Engineer: The target is a protein containing the N-terminal domain of a PadR transcription regulator, and the binder is an 80-residue minibinder.

Target sequence: MAKTTDLPLTETTFYILLVLTQPLHGYGAMQAIEKLSDGRVKMAAGTMYGAIENLLKSKWIKEVPSTDKRRRVYQITPAGQQILTAETQRLRQLSQLAQQFGY

Starting binder: SDANTSLEEREDAARRVFGQPGKGVDALEDELGMSEKKAVAAAEKIMKKAARESKSLSEAVKVFRKLNAEYIAKEKKAQQ

The predicted pose of the binder on its target:
């Protein structure tokens, strides 16, 4: 179950959860995020792997089997999907509110 | 032209090599037996050094290749 105390997500966490809806290794996720953001988000290695460690601890992502033992592959969990859904809804509500003020 | 490049643009040029199959990150993983996390961190440091030590996008690429090869050679010797 998503908890309101887990929101808001950082932009980093939001991007990582989004790209890990498909299984990716950490470097692959960095590349996917850069591509999705049209180059705006270029994540440093320390930031990426630190965020992965935190997401593993929260059980919002899990490690999945990989044939390349040098590359760990990750995927969003159902708990991570619930958090991503809740954050997406929060952002939609903020956007709708801003529109009422002419933004 | 390559002239009047920013540090960030030179970093981006070097980053292209960093992600090429058999180069950069792959080379560190293959040649040194590094985990991906360690290889990406090392390649990032090499990329930033190459950008600082170059004056153009093409030079940044050449310096990255040189520094990456030097790093591999040094680390292989340390593993012996």
């Amino acid at each position: 179950m998503a908890k309101t105390t887990d929101l808001p997500l950082t932009e980093t966490t939001f991007y990582i959860l989004l790209v890990l809806t498909q299984p990716l290794h950490g470097y692959g996720a960095m590349q996917a995020i850069e591509k999705l953001s049209d180059g705006r988000v270029k994540m440093a290695a320390g930031t990426m792997y630190g965020a992965i460690e935190n997401l593993l601890k929260s059980k919002w992502i899990k490690e999945v089997p990989s044939t390349d033992k040098r590359r760990r592959v990750y995927q969003i969990t159902p708990a991570g999907q619930q958090i991503l859904t809740a954050e997406t809804q929060r952002l939609r509500q903020l956007s709708q509110l801003a529109q009422q003020f002419g933004y | 032209s390559d002239a009047n490049t920013s540090l960030e643009e030179r970093e981006d040029a070097a980053r292209r090599v960093f992600g090429q199959p058999g180069k950069g990150v792959d080379a560190l993983e293959d040649e040194l037996g590094m985990s991906e996390k360690k290889a990406v961190a090392a390649a990032e440091k090499i990329m930033k050094k190459a950008a600082r030590e170059s004056k153009s996008l093409s030079e940044a690429v050449k310096v990255f290749r040189k520094l990456n090869a030097e790093y591999i050679a040094k680390e292989k010797k340390a593993q012996q």

Where is the site?

Analyst: It spans target helix residues G26, Y27, M30, Q31, E34, A45 and Y49, and loop residues H25, K42, M43, A44, R70 and R71. None of these binders has been made or assayed, so every structure and outcome is a prediction. Each round is compared with the reference, the best design so far.

Engineer: The first round combines F18G, D30Q and E44F. Binder F18 rests against target Y27, D30 forms a salt bridge with target R70, and E44 touches target A44 and A45, hydrogen-bonding to the latter's backbone. Do these mutations sacrifice binding strength?

Analyst: No, predicted strength is preserved, and the reference stays. G18 and Q30 only graze their former partners, while F44 lies against target Y27 and M30. New salt bridges join binder R15 to target E34 and binder D26 to target R70. Gains may offset losses, but the individual effects can't be separated.

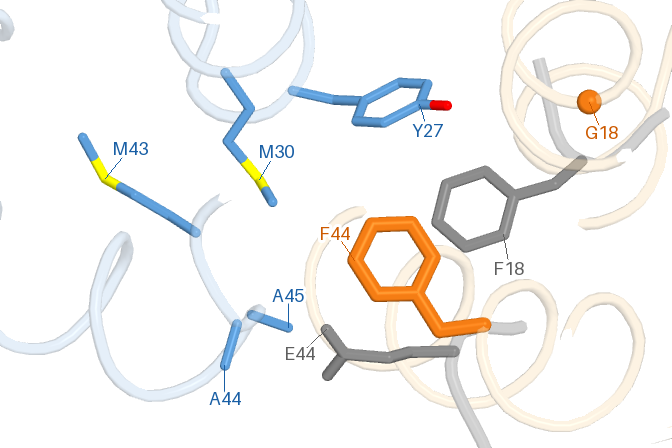
E44F and F18G near target Y27, M30, A44 and A45, with old side chains gray, new ones orange and target residues blue. The close-ups each come from a single predicted structure, whose polar contacts are dashed; the text goes by what most predictions agree on, which may be fewer bonds.

Engineer: Binder V40, in helix 3, nestles among target Y27, M30, A45 and Y49. Hypothetically, would V40Q make binding worse or better?

Analyst: Far worse, by prediction, with no reliable bound arrangement. A longer, polar side chain probably suits this largely hydrophobic pocket poorly.

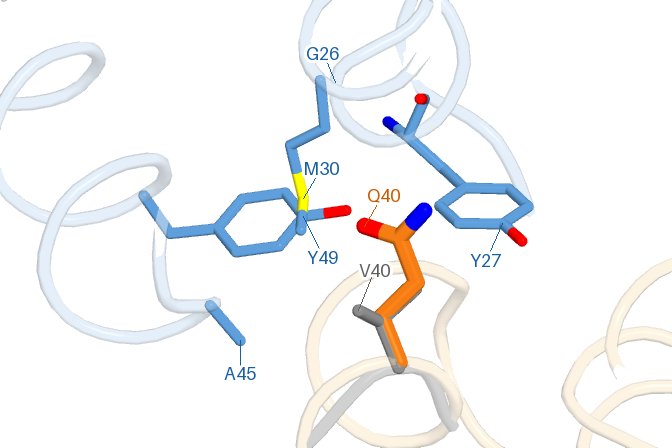
V40Q laid onto the earlier design's pose, among target Y27, M30, A45 and Y49.

Engineer: True or false: V40Y, putting an aromatic ring in that same pocket, would outperform the reference.

Analyst: False, it is predicted to underperform by a wide margin. No dependable pose emerges, and tyrosine may simply be too bulky.

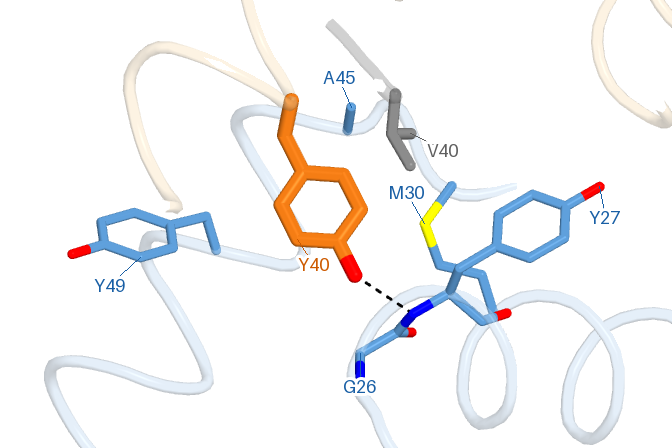
V40Y beside target Y27, M30, A45 and Y49.

Engineer: My colleague thinks V40M, a flexible hydrophobic replacement for that valine, binds more poorly than the reference. Is that true?

Analyst: Yes, the prediction sides with your colleague, though the drop is smaller than with glutamine or tyrosine. Its placement is uncertain too. Hydrophobicity alone seems insufficient without valine's compact shape.

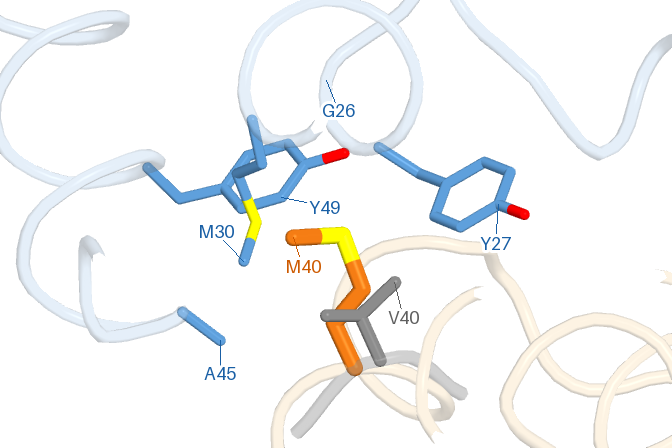
V40M with target Y27, M30, A45 and Y49.

Engineer: Binder E36, in helix 3, hydrogen-bonds to target H25 and Y49 and the backbones of G26, Y27 and R70, and pairs with target R71. Is E36Y an upgrade or a downgrade?

Analyst: A large predicted downgrade, leaving no trustworthy pose. Tyrosine probably cannot reproduce the carboxylate's network of hydrogen bonds in that space.

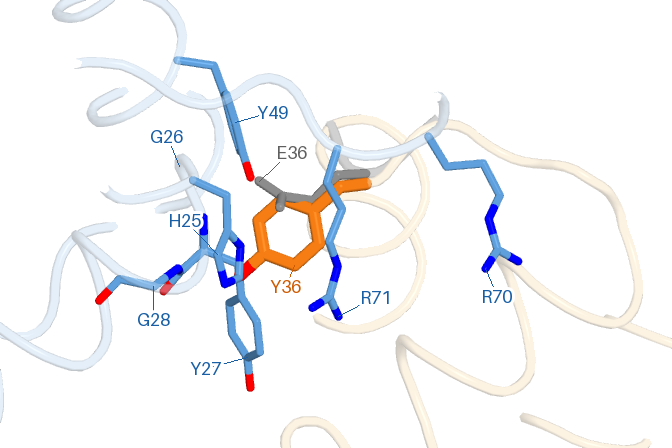
E36Y laid onto the earlier design's pose, near target H25, G26, Y27, Y49 and R71.

Engineer: Back at binder V40, in its pocket of target Y27, M30, A45 and Y49, does V40P reduce binding?

Analyst: Yes, it sharply reduces predicted binding, and the complex is unresolved. Proline is compact but lacks a backbone amide hydrogen, so it may distort helix 3. The starting design remains the reference.

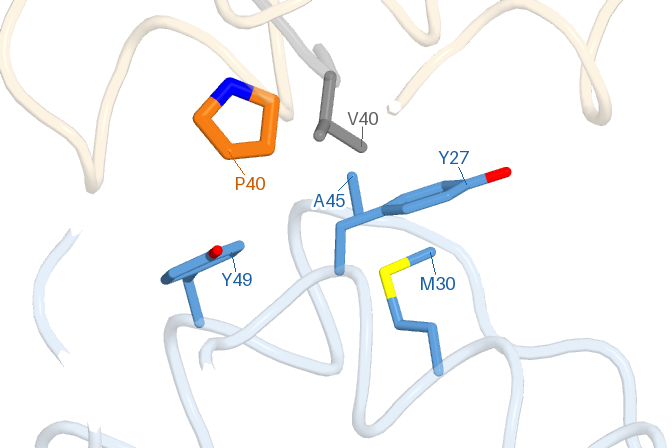
V40P among target Y27, M30, A45 and Y49.

Engineer: Binder E29, in helix 2, leans on target R70, makes a backbone hydrogen bond to it, and forms a salt bridge with target R71. Does E29I sacrifice binding strength?

Analyst: No, computed strength improves, and E29I is carried forward. I29 keeps the hydrogen bond and lies against both arginines, whose long side chains plausibly offer nonpolar surface. Target R71 also gains a salt bridge with binder D30 and loses the one with binder E36.

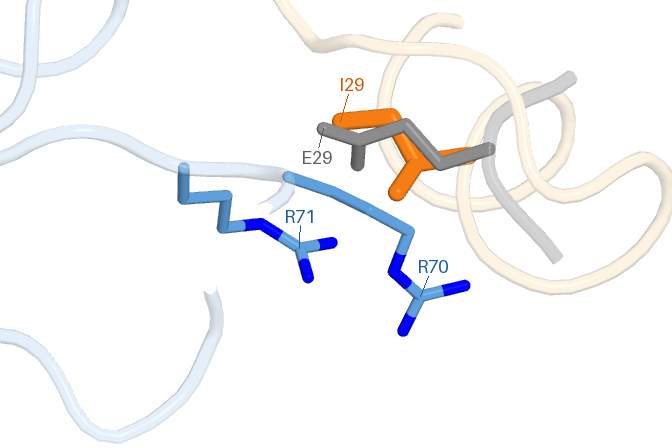
E29I beside target R70 and R71.

Engineer: In this reference, binder R15, in helix 1, forms a salt bridge with target E34. Would R15V make binding worse or better?

Analyst: Much worse, as modelled, with no credible docking. Valine has neither arginine's charge nor its reach, and either loss could matter.

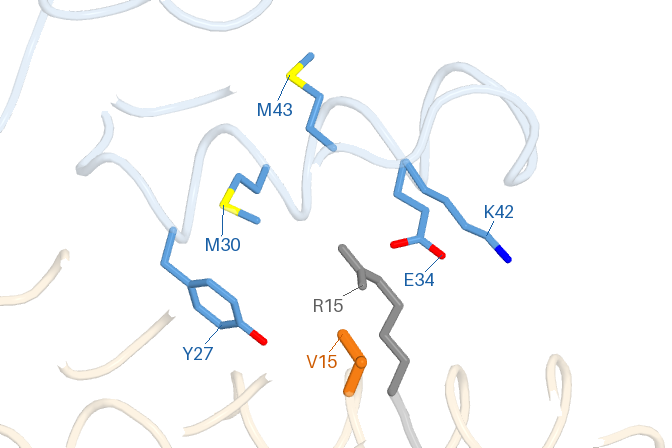
R15V near target Y27, M30, E34 and K42.

Engineer: Binder D26, in helix 2, pairs with the charge of target R71. True or false: D26F would outperform the reference.

Analyst: False, it is expected to fall far behind, and its position on the target is unsettled. Trading a salt bridge for a bulky, uncharged ring is the likely cost.

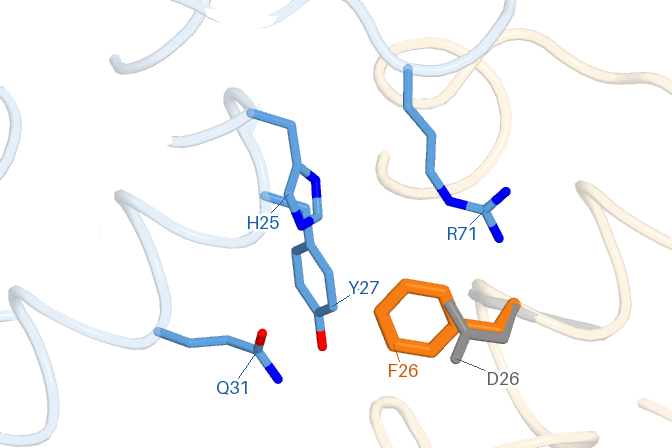
D26F laid onto the earlier design's pose, with target H25, Y27, Q31 and R71.

Engineer: Binder A41, in helix 3, only brushes target A45. My colleague expects A41F to bind more poorly. What is your view?

Analyst: It is predicted to bind more strongly, and it becomes the reference. F41 covers target A45, G46 and Y49, while binder E36 shifts its packing from target G26 and Y49 to R71. A side chain larger than alanine may help here, though the ring's contacts need not be the cause.

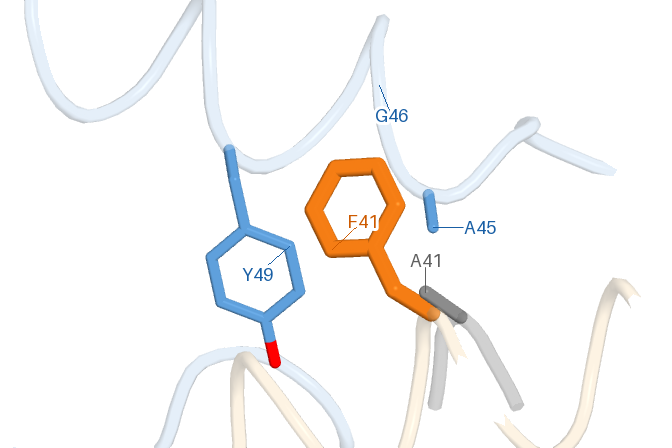
A41F beside target A45, G46 and Y49.

Engineer: Binder F18, in helix 1, still rests against target Y27. Is F18G alone an upgrade or a downgrade?

Analyst: An upgrade in predicted binding, so it joins E29I and A41F in the reference. G18 hardly reaches target Y27 and nothing new forms elsewhere, so the contacts don't explain the gain.

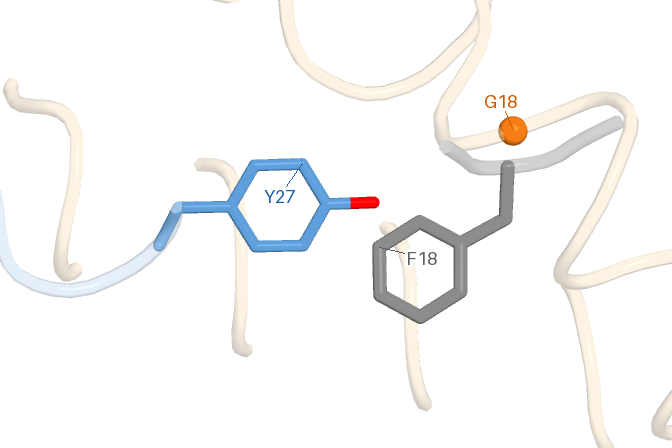
F18G next to target Y27.

Engineer: Does F41K, replacing the binder ring that covers target A45, G46 and Y49, reduce binding?

Analyst: No, modelled binding holds, and the reference keeps F41. K41 only skims target A45 and G46, which suggests the ring is dispensable. Binder D30 regains its salt bridge with target R71, perhaps compensating, though it also nears the like-charged target D68.

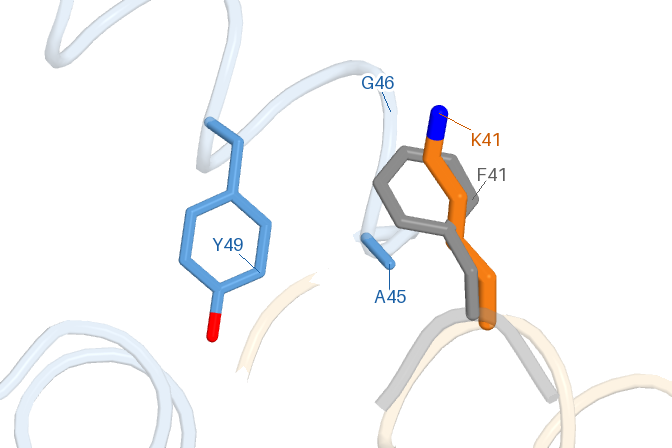
F41K with target A45, G46 and Y49.

Engineer: Binder I29 lies against target R70 and R71. Does I29Q sacrifice binding strength?

Analyst: Yes, predicted strength falls, so I29 stays. Q29 retains the backbone hydrogen bond to target R70 but loses the packing against both arginines. With glutamate also behind isoleucine, nonpolar contact looks valuable here.

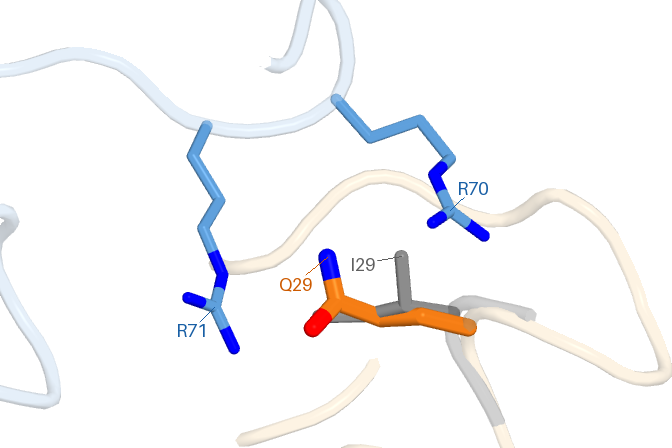
I29Q beside target R70 and R71.

Engineer: Binder E36 still hydrogen-bonds to target H25, Y49 and the backbone at G26 and Y27. Hypothetically, would E36N, which stays polar, be worse or better?

Analyst: Far worse in the prediction, with no convincing bound structure. Asparagine is shorter and neutral. Taken with tyrosine, it suggests the network needs glutamate's reach, its charge or both.

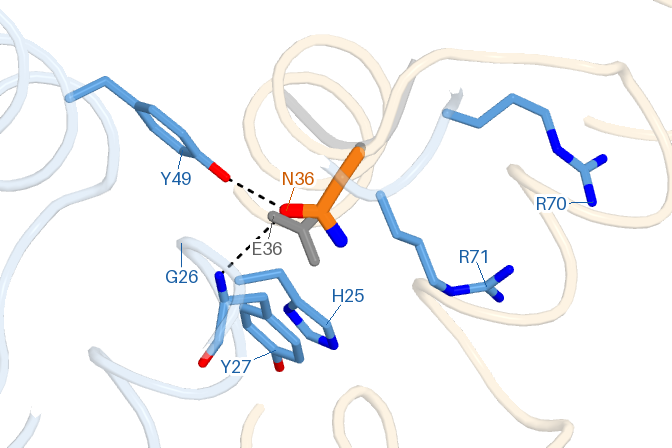
E36N among target H25, G26, Y27 and Y49.

Engineer: This round combines G18M, F41I and K66E. Binder G18 grazes target Y27, F41 covers target A45, G46 and Y49, and K66, in helix 4, has no lasting target contact. True or false: this variant would outperform the reference.

Analyst: True, as computed, and all three mutations are carried forward. M18 settles against target Y27, I41 just brushes target A45, and E66 makes no consistent contact. Salt bridges form from binder E8 to target K42 and from binder D30 to target R71. These and the methionine packing may help, but no single mutation can take the credit.

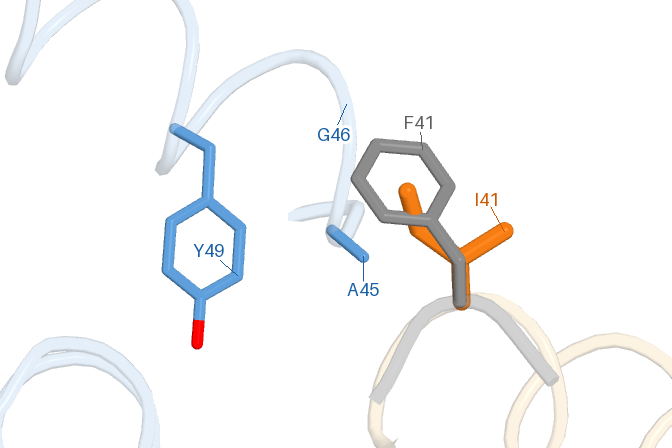
F41I near target A45, G46 and Y49.

Engineer: Binder D30, in helix 2, now pairs with both target R70 and R71. Is my colleague justified in thinking D30N binds more poorly?

Analyst: No, predicted binding is comparable, and the reference is unchanged. N30 has no persistent target contact, but binder E36 picks up a salt bridge with target R71, which may offset the loss.

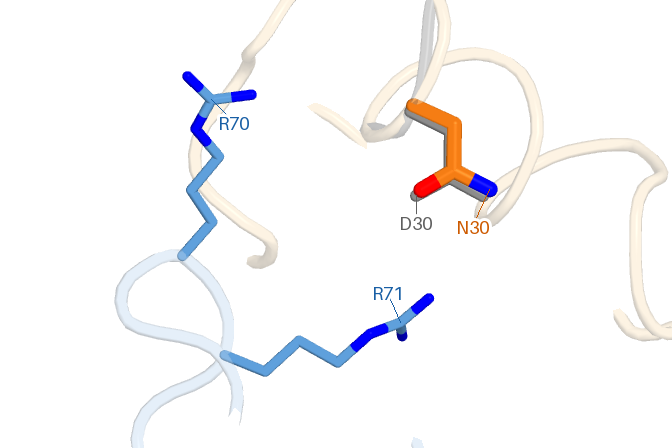
D30N with target R70 and R71.

Engineer: Binder E8, in helix 1, forms a salt bridge with target K42. Is E8V an upgrade or a downgrade?

Analyst: Neither; it is a predicted sideways move, so E8 stays. V8 loses regular contact with the target, and the links from binder D30 to target R71 and binder V40 to target A45 also lapse. Binder D12 pairs with target K42 as well, possibly making E8 redundant.

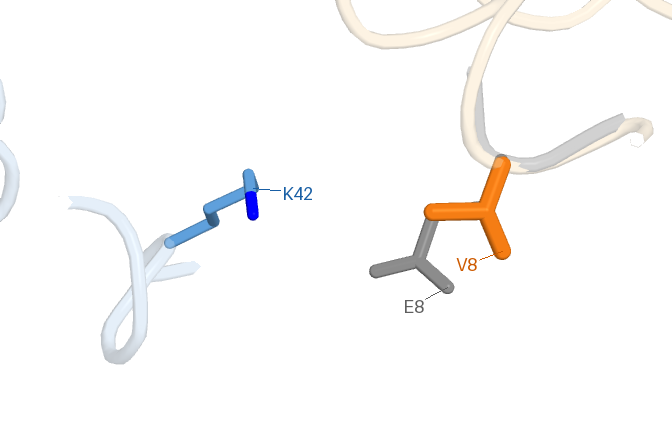
E8V beside target K42.

Engineer: Which design comes out best overall?

Analyst: The one carrying F18M, E29I, A41I and K66E relative to the start. Its predicted binding is far better than the starting design's, and its interface is modelled with confidence.

Final binder: SDANTSLEEREDAARRVMGQPGKGVDALIDELGMSEKKAVIAAEKIMKKAARESKSLSEAVKVFRELNAEYIAKEKKAQQ

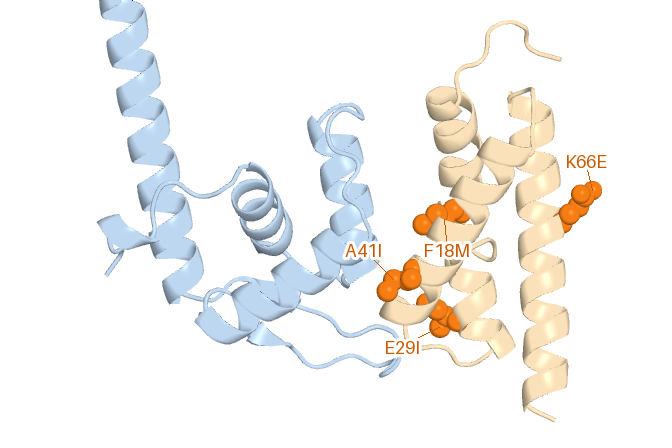
The whole final complex, with the target pale blue, the binder pale orange and side chains that differ from the start as orange spheres.

Engineer: What does this target want from a binder?

Analyst: The predictions favor two anchors on binder helix 3. One is glutamate at 36, hydrogen-bonding to target H25, Y49 and the backbone of G26 and Y27. The other is a compact valine at 40, among target Y27, M30, A45 and Y49. On helix 2, they favor aspartate at 26 to pair with target R71, and isoleucine at 29 to lie against target R70 and R71. On helix 1, they favor a long, positive arginine at 15, near target E34 and K42.

Binder positions 18 and 41 accept quite different side chains, although glycine beats phenylalanine at 18 and phenylalanine beats alanine at 41. The charges at binder 8 and 30 can each be removed with little predicted effect, so a modelled salt bridge is not necessarily an important one.

On the binder, the predictions argue against longer side chains or proline at 40, neutral replacements at 36, a bulky ring at 26, a short hydrophobic residue at 15, and glutamate or glutamine at 29.